The target was a DUF4160 domain-containing protein from Burkholderiaceae.

Target sequence: MPTIIDRNGYRVLVRTADPRPAHVHVRGAGYEVVFLLNCPQGPLALREFKGNIPAARIRRLANEIETELAVMCAAWRKYHGRYY

Starting minibinder: MKKERVERLVAELKKRLGAESVEPLDWAEESDPNVILELTKDGKTVYELVWLGGPHAKPDAVVARFRKQEAALQ

Here is the predicted structure of the unmutated complex.
Amino acid sequence: MPTIIDRNGYRVLVRTADPRPAHVHVRGAGYEVVFLLNCPQGPLALREFKGNIPAARIRRLANEIETELAVMCAAWRKYHGRYY
Amino acid sequence: MKKERVERLVAELKKRLGAESVEPLDWAEESDPNVILELTKDGKTVYELVWLGGPHAKPDAVVARFRKQEAALQ
């Protein structure tokens, strides 16, 4: 089960079986958002989302994860070796 | 201002992509560095997160990303 960064209200997952390019899954109550990381420099891109999540929450998640992009890219590289 | 910048971007994207609509999903606070745009074209809806303060917000860059997403739906 992939690397997990736990935050208050959501988890960030790197799935070891997923294909490139580098991305993370963000799971919260009743929703999931997938961000492309665009490692190493970003910025985060929105790939998809599902569930009941308002746009303002997606933007806030993106801001928080972009702040930690280096951590996210390192986690992806740990399990996949390559970003692309 | 963020609103004015987003409105100019939206107008240009709509024209260049031939979209039925391009609209922000909401208007975040002025200090918020991004916006999510909803593009509707040919009965399909695509979303793009745009970071307003850098080269990735330039119309050419945003158009390229929407076209890439559009191709992926084919």

Nothing here was measured; structures and binding effects alike were computed predictions.

In round 1, E30D with E70L was predicted to be highly beneficial for binding relative to the start. Neither position, 30 in a loop or 70 in the second helix, touched the target steadily before or after. Elsewhere, binder Lys2 no longer sat near the like-charged target Arg59, while binder Asp26 traded its salt bridge with that arginine for a backbone hydrogen bond and settled against target Ala55. Less repulsion may have helped, but the contacts hardly explained so large a gain. This became the working design.

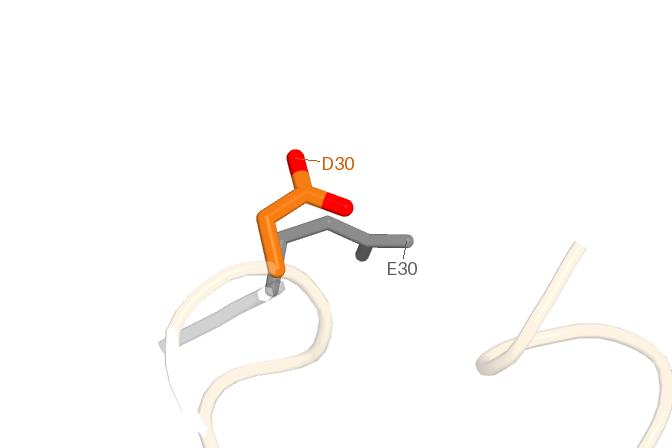
E30D, with the old side chain gray and the new one orange; target residues, blue in other close-ups, were too distant to draw. In every panel, a dashed line is a polar contact in that particular model; the text goes by what most predictions agree on, which may be fewer bonds.

Round 2 altered the working design by N34K and W51L, and its modelled grip loosened greatly. Binder Asn34, on the second strand, had lain against target Arg59 and hydrogen-bonded to target Asn63. Binder Trp51, on the third, had covered the target's Pro43, Ala62 and Glu66 and hydrogen-bonded to its Leu44 backbone. The variant could not be placed reliably, and either replacement might have been responsible.

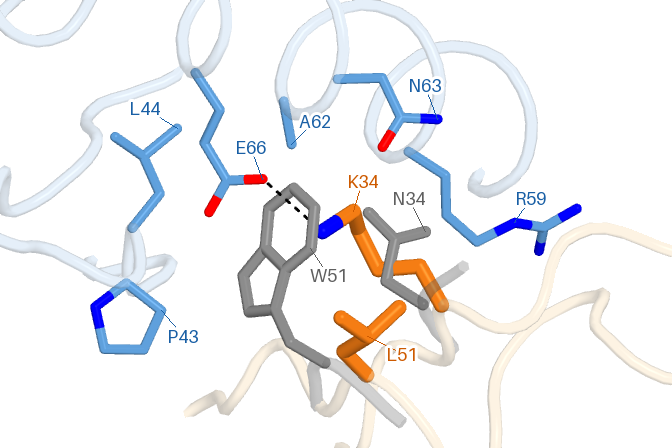
N34K and W51L, with target Pro43, Leu44, Arg59 and Asn63.

Introducing N34Y alone in round 3 sharply decreased predicted affinity. No dependable binding mode emerged. The aromatic ring was probably unable to reproduce the small amide's fit against target Arg59 and Asn63.

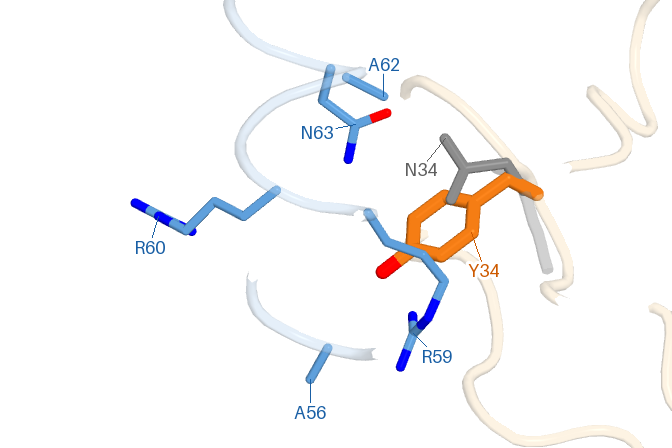
N34Y laid onto the earlier pose, near target Arg59 and Asn63.

With N34D in round 4, computed binding went far down, and the complex became uncertain. Aspartate keeps nearly the shape of asparagine, but is charged and has no side-chain hydrogen to donate. That suggested hydrogen bonding mattered here beyond size, even with the positive target Arg59 nearby.

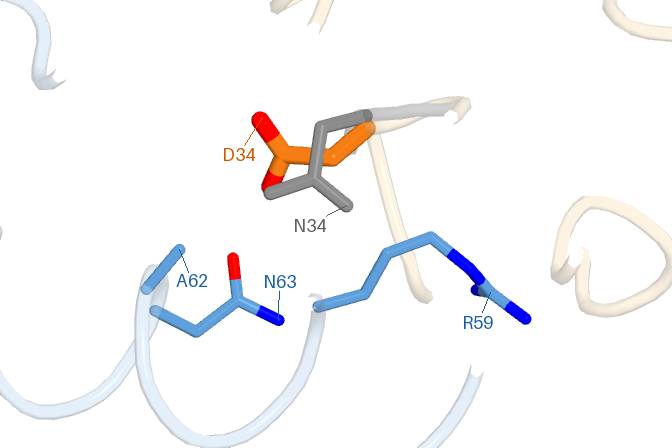
N34D laid onto the earlier pose, beside target Arg59, Ala62 and Asn63.

In round 5, N34L and L49Y left the predicted hold much looser than the working design's. Binder Leu49, on the third strand, had grazed a largely nonpolar patch formed by target Phe35, Leu44, Leu46, Arg59 and Ala62. Tyrosine may have crowded it while position 34 lost its amide, though there was no trustworthy structure to check.

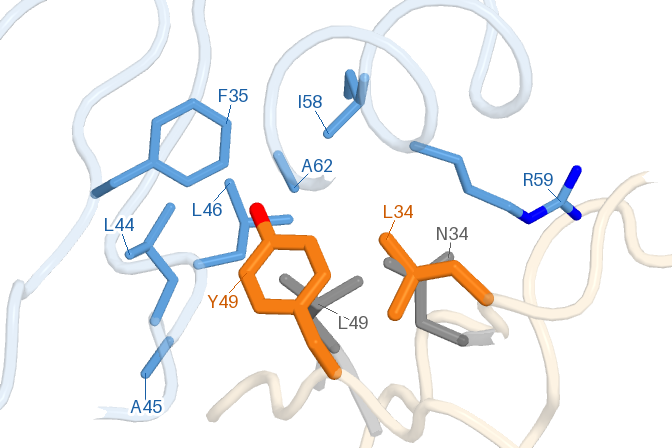
N34L and L49Y, with target Phe35, Leu44, Leu46 and Arg59.

L49D with W51K, in round 6, was expected to be severely detrimental to binding. Two hydrophobic side chains became charged, and the binder found no convincing placement. Burying a carboxylate beside the target's leucines and giving up the indole could each have been costly.

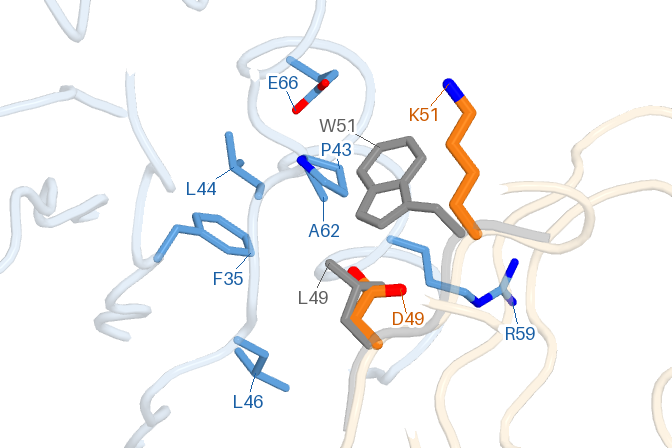
L49D and W51K laid onto the earlier pose, with target Pro43, Leu44, Leu46 and Ala62.

Round 7 changed the binder by R5Y and W27E, tightening its predicted grip. Position 5, in the first helix, still made no lasting contact, and Glu27 in the binder's loop only brushed target Arg59, as the tryptophan had. Binder Asp26, however, exchanged its backbone bond to that arginine for a salt bridge and a hydrogen bond to the target's Ala56 backbone, while binder Ile36 left target Ala55. A more acidic loop plausibly suited the arginine, but the replacements were not tested separately. Both entered the working design.

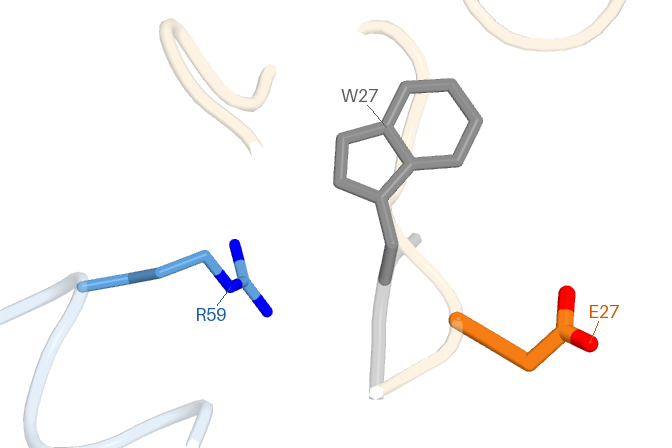
W27E beside target Arg59.

Putting N34Y and I36Y into this design in round 8 greatly lowered its computed affinity. Binder Ile36, on the second strand, had nestled against target Leu46, Ile58 and Arg59; neither tyrosine could be located with confidence. Since N34Y had been damaging alone, the cost of I36Y remained unknown.

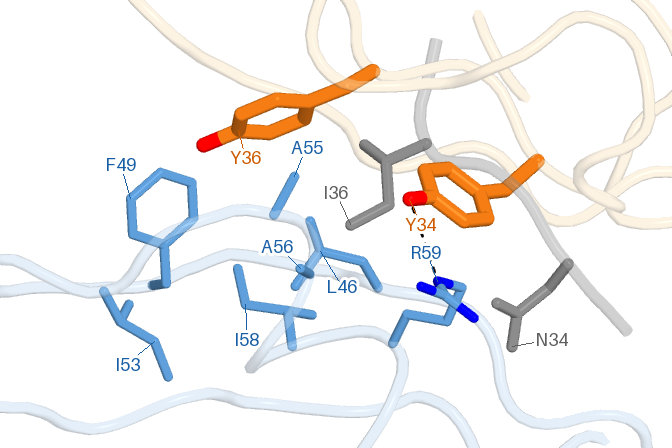
N34Y and I36Y, with target Leu46, Ile58 and Arg59.

For P33E and N34G in round 9, predicted binding fell steeply. Binder Pro33 had rested on target Asn63, whereas the glutamate found no steady partner, and Gly34 merely skimmed target Arg59. Binder Trp51 lost target Pro43 and its bond to target Leu44, and binder Leu25 shifted from target Ala55 to Phe49. New packing by binder Ile36 and Tyr47 did not compensate. Removing a proline and adding a glycine may have made the segment too flexible.

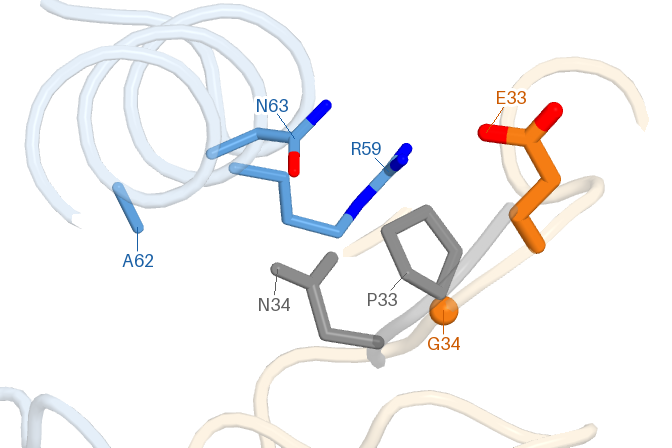
P33E and N34G, with target Arg59, Ala62 and Asn63.

L49F, in round 10, left the modelled hold far weaker, with no reliable arrangement of the two chains. Phenylalanine is hydrophobic too, so the leucine's light contacts apparently did not mean there was room for a ring.

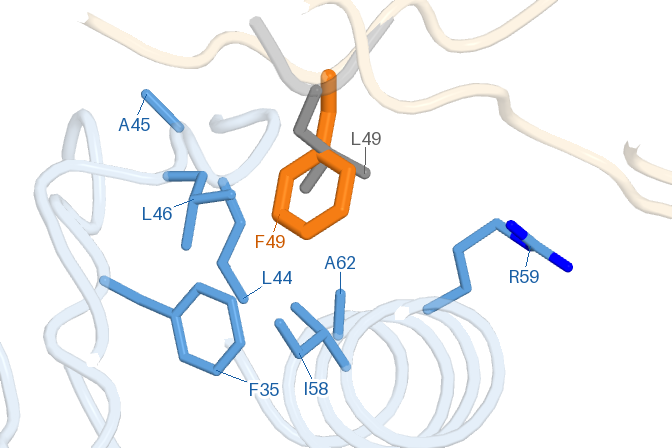
L49F among target Phe35, Leu44, Leu46 and Ala62.

In round 11, N34Y with H56N was predicted to be very harmful to binding. His56, in a binder loop, had leaned on target Pro43, but the variant's contacts could not be established. The tyrosine alone could have accounted for the loss.

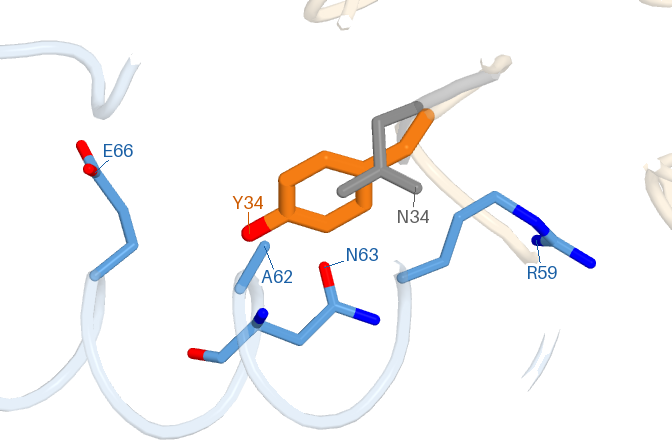
N34Y laid onto the earlier pose, with target Arg59, Asn63 and Glu66.

Round 12 altered the binder by D26H and V35Y, and its computed grip slackened greatly. Binder Val35 had scarcely reached target Arg59, whereas Asp26 had formed a salt bridge with it that histidine could not supply. That loss was a plausible cause, although the complex was too uncertain to tell.

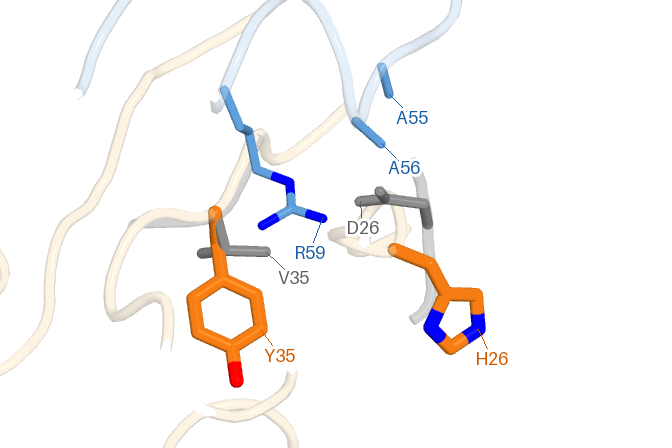
D26H and V35Y laid onto the earlier pose, with target Ala55, Ala56 and Arg59.

Introducing E27D and L49E in round 13 cut predicted affinity drastically and left no credible docking. The first replacement kept an acid near target Arg59. The second put charge against the nonpolar patch and seemed the likelier culprit.

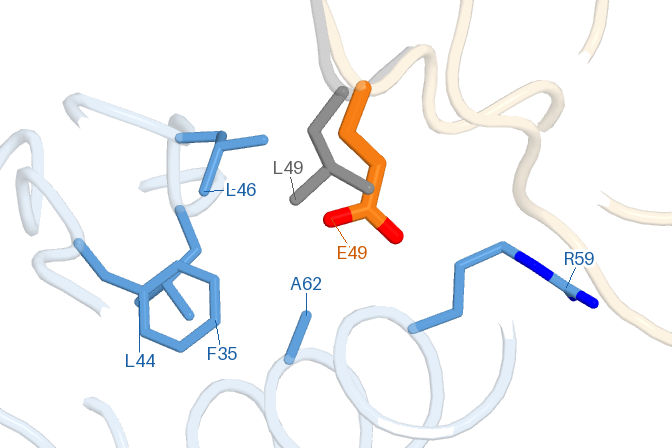
L49E laid onto the earlier pose, facing target Phe35, Leu44 and Leu46.

With A28V in round 14, computed binding went up. Ala28, in the binder's loop, had made no steady contact, and valine only just reached target Arg59. Around it, however, binder Asp26 now packed against that arginine, and the backbones of binder Glu27 and Asn34 hydrogen-bonded to it. The branched side chain may have steadied the loop in a shape that cradled the arginine. Val28 joined the working design.

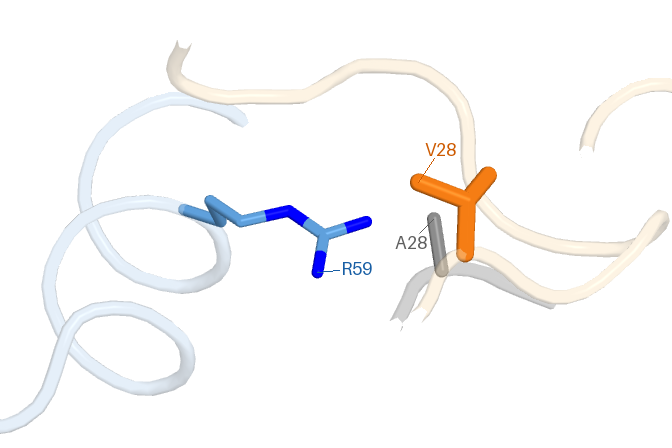
A28V beside target Arg59.

In round 15, E27I and Y47I left the expected hold much looser than that design's, and the binder's position unresolved. Binder Tyr47, on the third strand, had lain against target Phe49. Losing this aromatic pairing, or the negative charge near target Arg59, could have explained the drop.

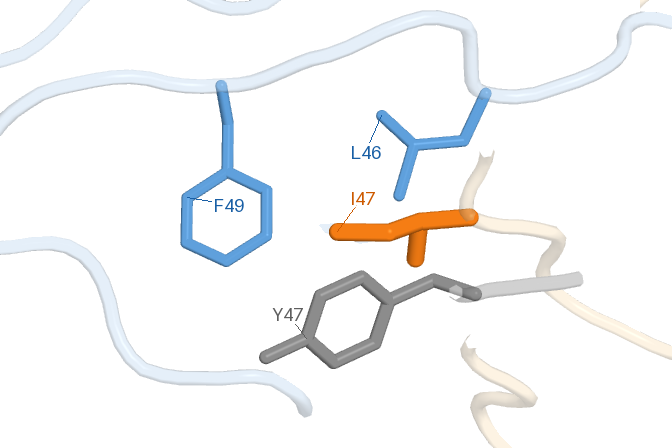
Y47I, with target Leu46 and Phe49.

N34E with L49W, in round 16, was computed to be strongly detrimental to binding. In the working design, binder Asn34 hydrogen-bonded to both the backbone and side chain of target Arg59, and binder Leu49 sat against target Ala62. Both replacements were larger and presumably disturbed that fit, but no firm model resulted.

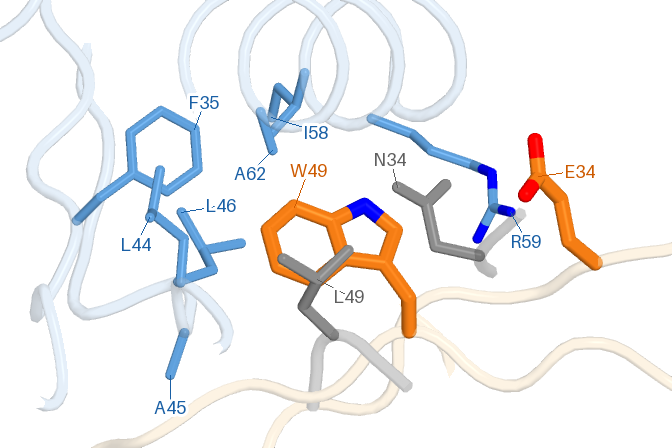
N34E and L49W, with target Leu46, Arg59 and Ala62.

Round 17 modified the binder by L49F and W51S, greatly loosening its predicted grip and leaving the interface undefined. Phenylalanine had already been costly alone, and serine was probably far too small to span target Pro43, Ala62, Asn63 and Glu66 as the tryptophan had.

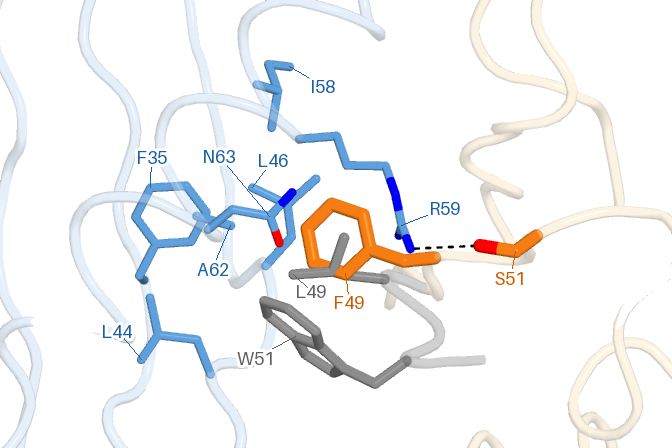
L49F and W51S, with target Leu44, Leu46, Ala62 and Asn63.

Bringing in D26Q and N34W in round 18 reduced modelled affinity severely. Both original residues had clasped target Arg59; glutamine removed a charge, and tryptophan substituted bulk for a compact amide. Either could have explained why no convincing complex formed.

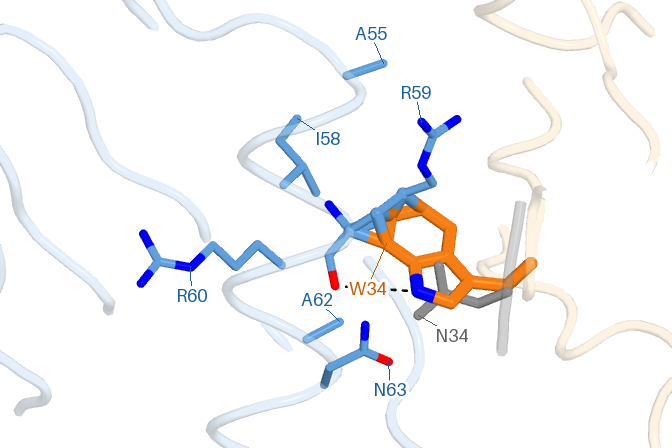
N34W, with target Arg59, Ala62 and Asn63.

In round 19, I36Q and W51R left the predicted hold far looser, with no assured binding geometry. Glutamine was likely a poor partner for target Leu46 and Ile58, and arginine a poor substitute for the indole's broad face, despite target Glu66 nearby.

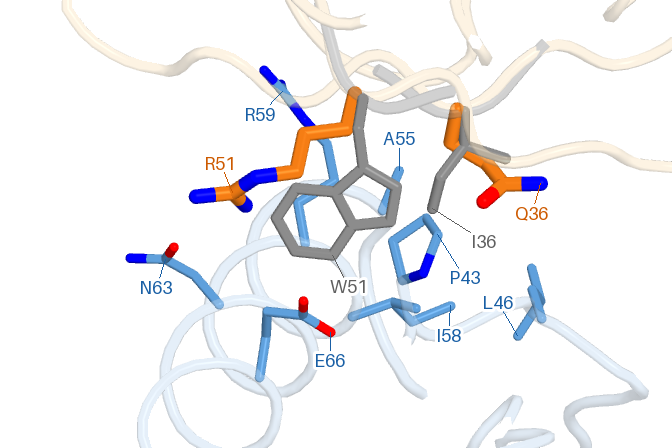
I36Q and W51R laid onto the earlier pose, with target Pro43, Leu46, Ile58 and Glu66.

The best design overall came from round 14 and carried R5Y, W27E, A28V, E30D and E70L. It was predicted to bind far better than the start, through a confidently modelled interface.

Final sequence: MKKEYVERLVAELKKRLGAESVEPLDEVEDSDPNVILELTKDGKTVYELVWLGGPHAKPDAVVARFRKQLAALQ

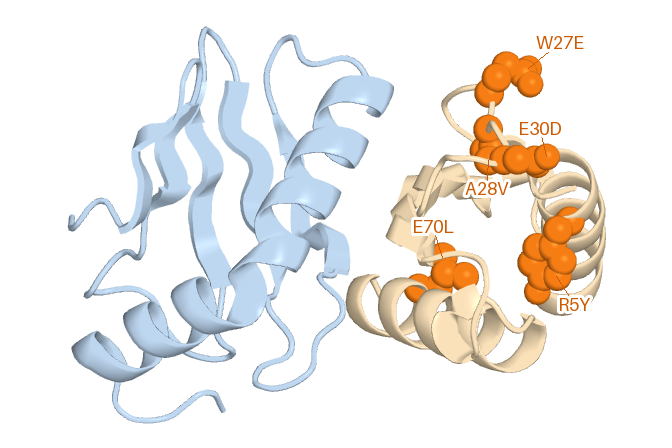
The whole final complex, target pale blue and binder pale orange, with side chains that differ from the start as orange spheres.

The predictions favored a binder that surrounded target Arg59, with salt bridges from its own Asp26 and Asp32, a backbone bond from position 27, and the small, neutral amide of Asn34. Beside this polar site they favored fitted hydrophobic packing: binder Leu25 on target Ala55, Ile36 on target Leu46 and Ile58, Tyr47 on target Phe49, and Leu49 on target Ala62. Binder Trp51 supplied a broad ring and a hydrogen bond to the target's Leu44 backbone, while binder Pro33 and His56 added packing on target Asn63 and Pro43, respectively.

The clearest things to avoid were replacing binder Asn34 and putting a ring at binder position 49. Charge at 49 and loss of the binder's Asp26, Ile36, Tyr47 or Trp51 also looked unfavorable, though only in paired replacements. The predicted gains came from keeping that core and changing positions with little or no direct contact, each time alongside a rearrangement around target Arg59.